# An antibody Fv against a lysine-rich face of SRP19

A lysine near the end of a helix marked this site on the signal recognition particle 19 kDa protein (SRP19) of a Thermoprotei archaeon. In the starting antibody Fv, heavy-chain aspartates paired with its charge while CDR-H3 hydrogen-bonded to its backbone.

Target sequence: MKGRDYLVIWPVYFDLNRSRSEGRKVAKKYAIPNPSLRDLVEAIKKLGLEHIVEENKYYPKFWWLYKGRVLVKKREPKSKLLKKIGEILRSSYELSGKRK

Starting Fv: VH: QVQLQQSDAELVKPGASVKISCKASGYNFTWYDMHWVKQKPEQGLEWIGYIDLYYGKTKYNEKFKGKATLTADKSSSTAYMQLNSLTSEDSAVYFCKMGTNLYWGQGTTLTVSS VL: DIVMTQSQKFMSTSLGNRVSVTCKASQNVLSVLAWFQQKPGQSPKTLIYSASLRQSGVPDRFTGSGSGTDFTLTINNVQSEDLAEYFCQQMRHDPNTFGGGTKLEIK

A model of the two together, with the target as the first chain:
């Protein structure tokens, strides 16, 4: 099929509690504990990215843990996009932890 | 094609309230936040806040709390901003914008004059 | 609040030249920065988002670069239709804040 105009992004890509073989796609410094679909959507919105939220898709390996994914219009290599998203997720997580 | 159509220019007296509308078309209205921005000549641009059309929450720049109220009607794909207790300092062009920076409305000029 | 500084308020250039508009954030905003163009009497138009990505319909002579605190919009091969004011905006931290703008004149 012609290359998709969208990249598929799952919350597990940024899960600090998962190994790369379990689905994490970024280095741990770009990951957070228990990333949610809403966390992912908020990071994507901050970057101004055209996207589609698919709430009723399940991550195949861990279908009971990860519901939902985001399709992001491809404008840059996936690895660069994942790093940008992870930076925002990590930064927001660290800011929320400052109150503890 | 995405369009954000704002209501017409308003001329109002001090102390009044006004409600500016922003009708969206060409996309799924609830997928993106609707932001509002104030522009005055020589004072630049100020972010007023946004309404999250998916989850229904609002967030305001502290400067505009009590001045601005953001609402929306999902059935008509229309976002609204109400400005209260108007003064000459509220005279400006107001923009809605889809998402963070994807598309801008055409602007609504508000003139507050006695 | 994050202060966004565009140090040059006015710039003048000739057709075909290359110009760079700079924007400095008072704190780290990662890559969460956009550039937009506003022509007299018109609404703003987004040129660049996510620091370096061009919006649909924007000519490739517009490029964005930088991350963190220092950002640059570069306009190559300046055209007469590029007469406008250019603003940066950070969206990393609330309230979102804008640069003061840079007006570009074409000789």
């Amino acid at each position: 099929m012609k290359g998709r105009d969208y990249l598929v992004i799952w919350p597990v890509y940024f899960d600090l509690n998962r190994s790369r073989s379990e689905g994490r796609k970024v280095a741990k410094k770009y990951a957070i504990p228990n990333p949610s679909l809403r966390d992912l959507v908020e990071a994507i919105k901050k970057l101004g990215l055209e996207h589609i939220v698919e709430e009723n898709k399940y991550y195949p390996k861990f279908w009971w843990l990860y519901k939902g994914r985001v399709l992001v219009k491809k404008r840059e290599p996936k690895s660069k996009l994942l790093k940008k998203i992870g930076e925002i997720l990590r930064s927001s997580y660290e800011l929320s932890g400052k109150r503890k | 094609q995405v369009q954000l159509q704002q209501s017409d220019a308003e001329l109002v007296k001090p102390g009044a309230s006004v409600k500016i509308s922003c009708k969206a078309s060409g996309y799924n209205f609830t997928w993106y936040d609707m932001h509002w921005v104030k522009q005055k000549p020589e004072q630049g641009l100020e972010w007023i806040g946004y309404i999250d059309l998916y989850y229904g929450k609002t967030k305001y720049n502290e400067k505009f709390k009590g001045k601005a109220t953001l609402t929306a009607d999902k059935s008509s794909s229309t976002a609204y901003m109400q400005l209260n207790s108007l003064t000459s300092e509220d005279s400006a062009v107001y923009f809605c914008k889809m998402g963070t920076n994807l598309y801008w409305g055409q602007g609504t000029t508000l003139t507050v004059s006695s | 609040d994050i202060v966004m500084t565009q140090s040059q308020k006015f710039m003048s250039t000739s057709l075909g030249n290359r110009v760079s508009v700079t924007c400095k954030a008072s704190q780290n905003v990662l890559s969460v920065l956009a550039w937009f163009q506003q022509k007299p009497g018109q609404s703003p138009k987004t040129l660049i988002y996510s620091a370096s990505l061009r919006q649909s319909g924007v000519p490739d002579r517009f490029t964005g670069s930088g991350s963190g605190t220092d950002f640059t919009l570069t306009i190559n091969n300046v055209q007469s239709e590029d007469l406008a004011e250019y603003f940066c905006q950070q969206m990393r931290h609330d309230p979102n804040t804008f640069g003061g703008g840079t007006k570009l004149e074409i000789k």

The lysine was Lys45. Target residues carry no prefix, antibody residues carry H: or L:, and numbering is sequential along each chain. All structures were predicted, and each effect on binding was a computational judgment of the modelled interface, not a measurement. Each mutant was built on and compared with the working design, the best up to that point.

## CDR-L2 and CDR-H1

L:R54S left predicted affinity essentially unchanged. The CDR-L2 arginine had only grazed Arg75, and serine made no lasting contact, so there was apparently little to lose. The starting Fv remained the working design.

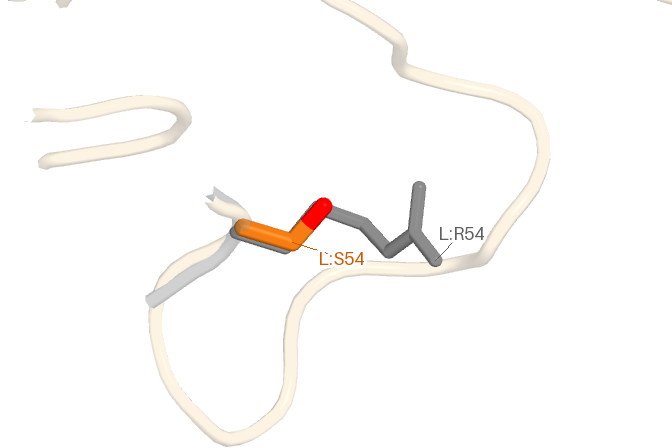
L:R54S, with no target residue near enough to draw; close-ups show old side chains in gray, new ones in orange and target residues in blue. Dashes in these pictures mark polar contacts in a single prediction; some don't hold up in repeat predictions, and the text doesn't count them.

With L:L30I/L:L53W, computed binding went down. In CDR-L1, L:Ile30 kept the leucine's contact with Glu87 but lost Ile88. L:Leu53 had rested against Arg75 and Glu76, whereas tryptophan left Arg75 and spread over Leu49, Glu76, Leu81 and Lys84. A hydrogen bond to Lys84 passed from L:Ser50 to L:Ser52, and L:Ser50 picked up the Leu47 backbone. The large ring may have unsettled the loop, though neither replacement was isolated.

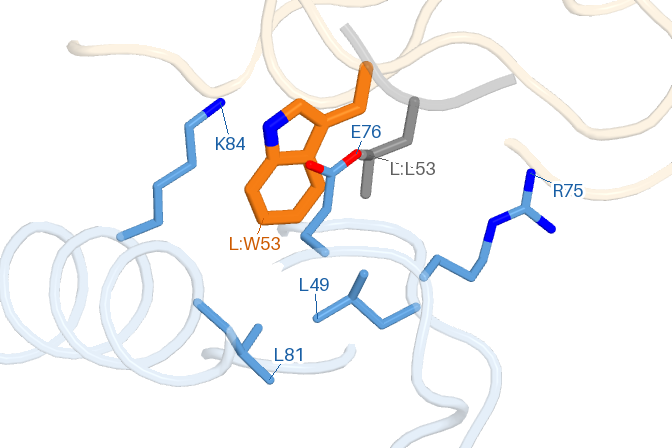
L:L53W with Leu49, Arg75, Glu76, Leu81 and Lys84.

H:W31V outperformed the working design in silico and took its place. The CDR-H1 tryptophan had leaned on Ile52, while valine lay against neighboring His51. A compact side chain may have let the loop sit more comfortably beside this target strand.

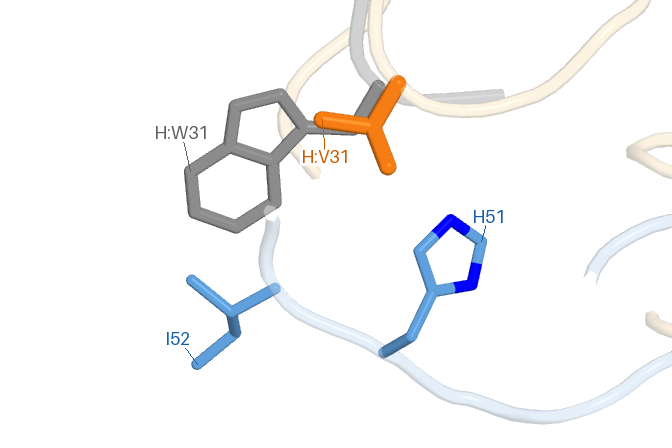
H:W31V with His51 and Ile52.

Predicted affinity fell with H:Y32W/L:L53E. H:Tyr32 had lain against Glu50 and His51 and hydrogen-bonded to the His51 backbone. Tryptophan touched Lys45, Gly48, Leu49 and His51 but lacked that bond. L:Glu53 traded the leucine's packing for a negative charge near Glu76, and L:Ser31 and L:Ser50 let go of Lys84, the serine at 50 bonding to the Leu47 backbone instead. Either change could have been responsible.

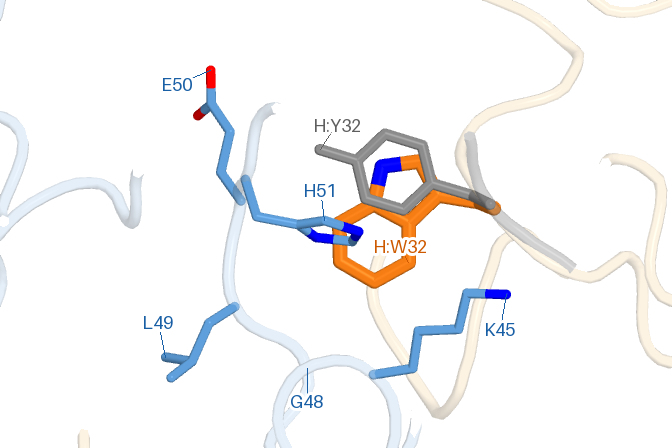
H:Y32W with Lys45, Gly48, Leu49, Glu50 and His51.

## The helices bearing Lys45 and Lys84

H:Y55I/L:L30R underperformed in silico. In CDR-H2, isoleucine lost the tyrosine's contact with Arg38. L:Arg30 gave up the packing on Glu87 and Ile88 and merely brushed Glu87 and Ser91, forming no salt bridge despite the nearby acid. H:Thr100 also lost its bond to the Lys45 backbone. Weaker packing on both helices was a plausible cause.

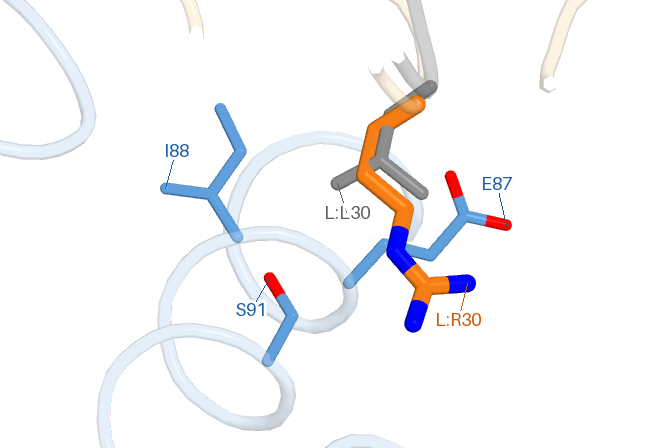
L:L30R with Glu87, Ile88 and Ser91.

For H:D33G/L:V32Y, computed binding dropped steeply. The complex could not be modelled reliably, so only the old contacts offered clues. H:Asp33 had formed a salt bridge with Lys45, and L:Val32 had nestled against Lys46 and Ile88. Glycine removed a side chain from one spot while tyrosine may have overfilled the other.

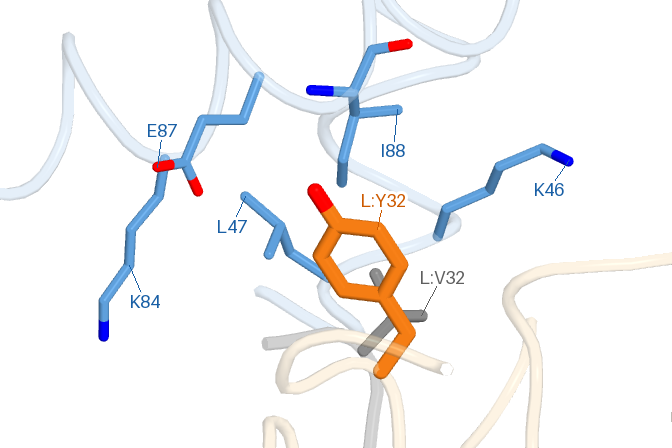
L:V32Y with Lys46, Leu47, Lys84, Glu87 and Ile88.

H:N101E/L:S52D raised predicted affinity and became the working design. H:Asn101 in CDR-H3 had made no consistent contact, but glutamate formed a salt bridge with Arg75, and its backbone bonded to that of Gly48. L:Ser52 had only skimmed Lys80 and Lys84, whereas aspartate formed salt bridges with both. H:Thr100 moved from the Lys45 backbone onto Leu49 and Glu50, and H:Val31 slipped off His51. The new ion pairs seemed to outweigh having H:Glu101 near Glu50 and L:Asp52 near Glu76, although the credit could not be divided.

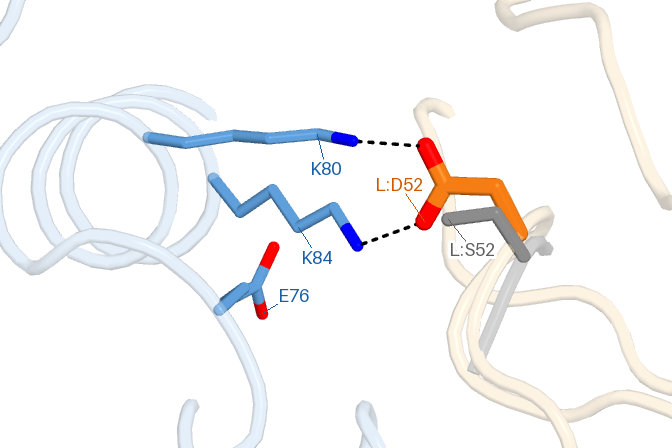
L:S52D with Glu76, Lys80 and Lys84.

L:S50W sent computed binding sharply down and gave no trustworthy docked structure. The serine had sat against Leu47, hydrogen-bonding to Lys84 through both backbone and side chain. Tryptophan lacks the hydroxyl and was probably too large for the space.

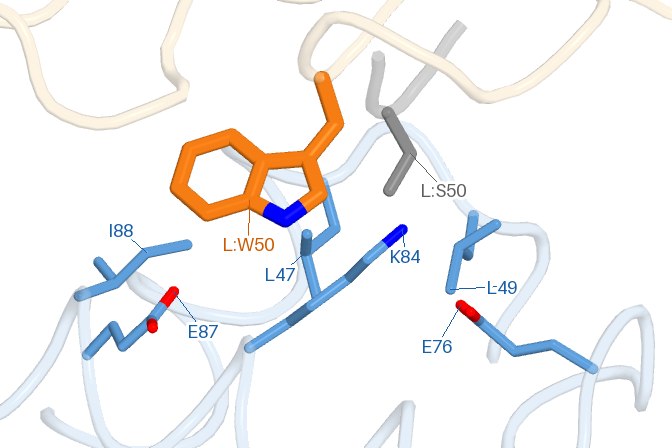
L:S50W with Leu47, Leu49, Glu76, Lys84, Glu87 and Ile88.

L:S31N/L:S50W also underperformed badly in silico, again without a dependable placement. L:Ser31 had rested on Lys84, next to L:Ser50. Since the tryptophan alone had produced a similar drop, this showed only that asparagine did not rescue it.

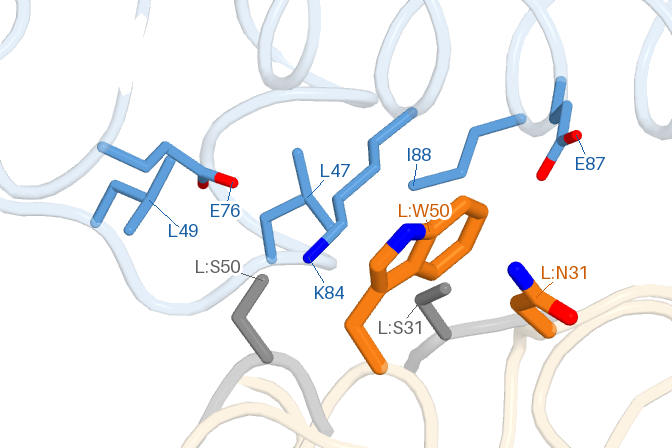
L:S31N/L:S50W with Leu47, Leu49, Glu76, Lys84, Glu87 and Ile88.

## Around the rim

Computed binding held steady with H:K57P/L:L30I. Proline removed a CDR-H2 positive charge from near Arg38 and scarcely touched that residue. This time L:Ile30 kept both Glu87 and Ile88, and a few heavy-chain contacts shifted. The apparent tolerance of isoleucine suggested that L:L53W had caused the earlier loss in L:L30I/L:L53W. The working design stayed as it was.

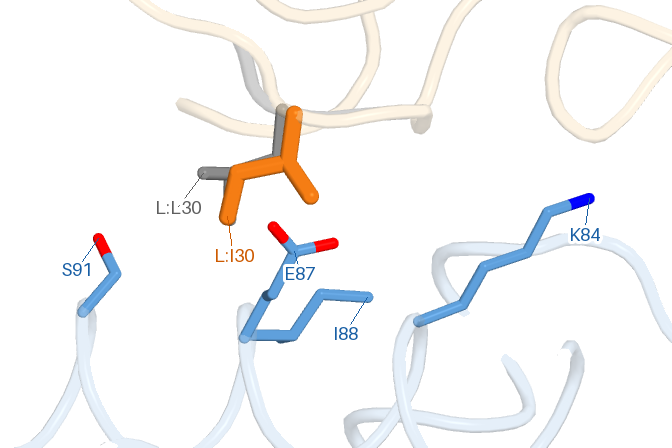
L:L30I with Lys84, Glu87, Ile88 and Ser91.

H:Y54R made no appreciable difference to predicted affinity and was not kept. The CDR-H2 tyrosine had covered Val53 and hydrogen-bonded to Glu55, while arginine only just reached Glu55. The tyrosine's contacts therefore looked dispensable.

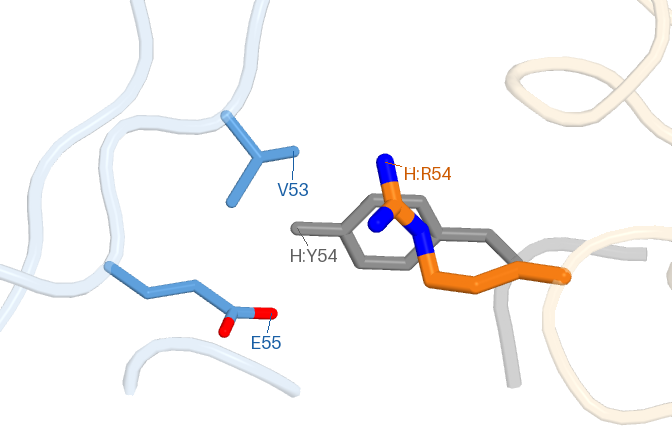
H:Y54R with Val53 and Glu55.

Predicted affinity fell a long way with H:Y54L/L:L53D. H:Leu54 replaced the tyrosine's contacts with glancing ones to Val41, Lys45 and Glu55. L:Asp53 gained a salt bridge to Lys84, and L:Tyr49 a hydrogen bond to Arg75, but the leucine's packing was gone and another acid sat near Glu76, beside L:Asp52. Because H:Tyr54 had already proved replaceable, the aspartate was the likelier cause, though it was not tested alone.

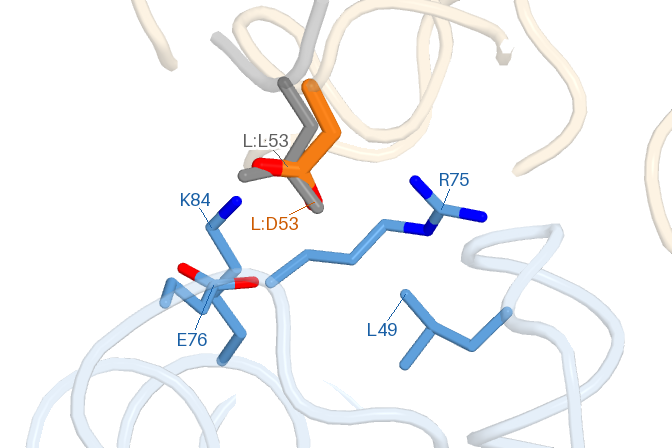
L:L53D with Leu49, Arg75, Glu76 and Lys84.

H:Y32L performed on a par with the working design in silico and was set aside. Leucine lost both the packing and the backbone hydrogen bond at His51, while H:Phe29 and H:Glu101 settled against Glu50 and H:Thr100 left Leu49. Either the neighbors compensated or the tyrosine had contributed little, which cast some suspicion on L:L53E in the earlier H:Y32W/L:L53E mutant.

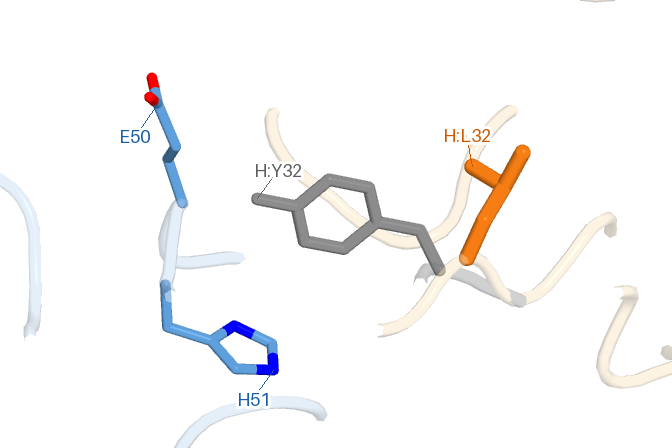
H:Y32L with Glu50 and His51.

L:L30F/L:Y49I left computed binding about level and was not carried forward. L:Phe30 kept Glu87 and exchanged Ile88 for Ser91. In the framework, L:Tyr49 had lain on Gly48, whereas isoleucine made only light contact with Leu47, Gly48, Leu49 and Arg75. New hydrogen bonds from L:Gln55 to Arg75 and from H:Glu101 to the Glu50 backbone may have offset the looser fit.

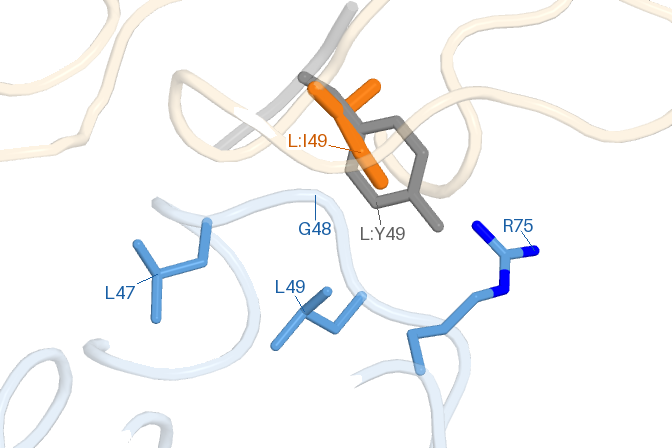
L:Y49I with Leu47, Gly48, Leu49 and Arg75.

## The heavy chain from Arg38 to His51

With H:D33Y/H:T100K, predicted affinity rose, and this mutant became the working design. H:Tyr33 gave up the aspartate's salt bridge and packed against Lys45, which still had H:Asp52 as a charge partner. An aromatic ring suits the long aliphatic stem of a lysine. H:Thr100 had touched Leu49 and Glu50; lysine kept only Glu50, a complementary charge, though no salt bridge appeared. CDR-H1 also seemed better seated, with H:Val31 bonding to the Lys45 backbone and regaining His51, and H:Tyr32 returning to Glu50. The gain could be assigned only to the pair.

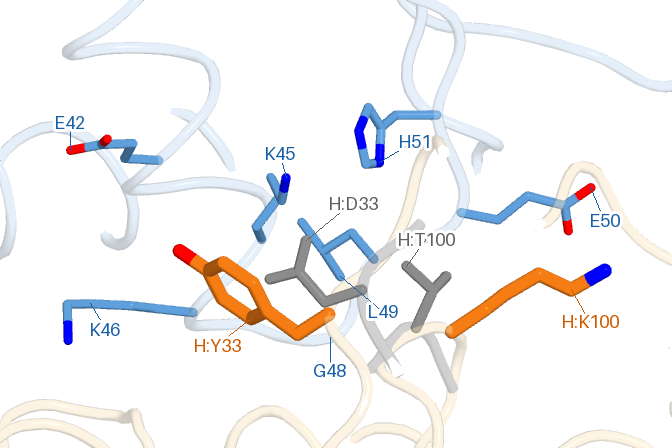
H:D33Y/H:T100K with Glu42, Lys45, Lys46, Gly48, Leu49, Glu50 and His51.

H:Y55I lowered computed binding markedly. The tyrosine had by now stretched across Arg38, Val41 and Glu42, but isoleucine reached only Glu42. Even though H:Asp52 moved away from the like charge of Glu42, that evidently did not make up for the lost coverage. The same replacement may well have contributed to the decline with H:Y55I/L:L30R.

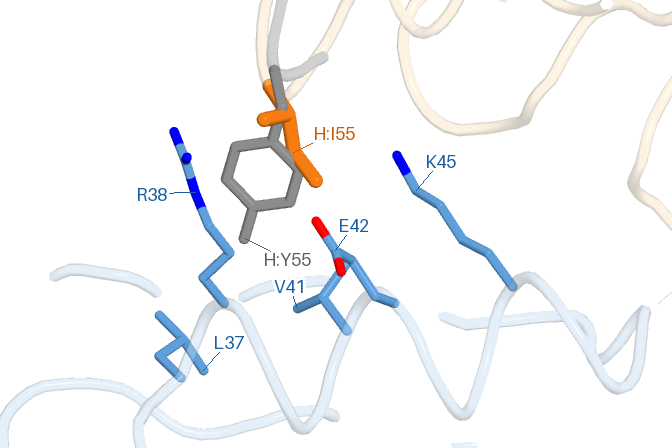
H:Y55I with Leu37, Arg38, Val41, Glu42 and Lys45.

## The interface as a whole

The best design carried H:W31V/H:D33Y/H:T100K/H:N101E/L:S52D. It far outperformed the starting Fv in silico, and its interface was predicted with confidence.

Final Fv: VH: QVQLQQSDAELVKPGASVKISCKASGYNFTVYYMHWVKQKPEQGLEWIGYIDLYYGKTKYNEKFKGKATLTADKSSSTAYMQLNSLTSEDSAVYFCKMGKELYWGQGTTLTVSS VL: DIVMTQSQKFMSTSLGNRVSVTCKASQNVLSVLAWFQQKPGQSPKTLIYSADLRQSGVPDRFTGSGSGTDFTLTINNVQSEDLAEYFCQQMRHDPNTFGGGTKLEIK

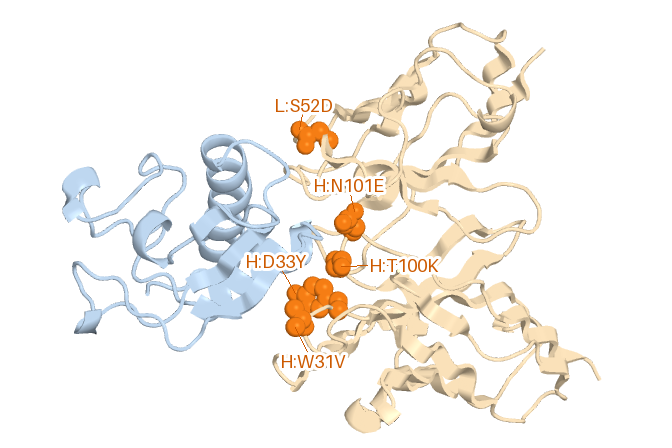
The final complex, with the target in pale blue, the Fv in pale orange and side chains that differ from the start as orange spheres.

The predictions favored a binder that both covered this target's long charged side chains and paired with their tips. On the heavy chain, that meant a broad ring at H:55 over Arg38, Val41 and Glu42, and a compact valine at H:31 beside His51. Tyrosine at H:33 against Lys45 was favored together with lysine at H:100 by Glu50, with H:Asp52 supplying the salt bridge to Lys45. Acids at H:101 and L:52, facing Arg75, Lys80 and Lys84, were likewise favored as a pair.

On the light chain, the models preferred a small hydrogen-bonding serine at L:50 against Leu47 and Lys84. On less direct evidence, they also preferred leucine at L:53, valine at L:32 and a hydrophobic residue at L:30. L:Arg92, which bonded to Lys46, Ser91 and Ser92, was never varied. Positions H:32, H:54, H:57, L:49 and L:54 each tolerated at least one replacement without gain.

The clearest things to avoid were tryptophan at L:50 and trading the ring at H:55 for isoleucine. An acid or a large ring at L:53, next to Glu76, and the combination of glycine at H:33 with tyrosine at L:32 also accompanied weaker predicted binding.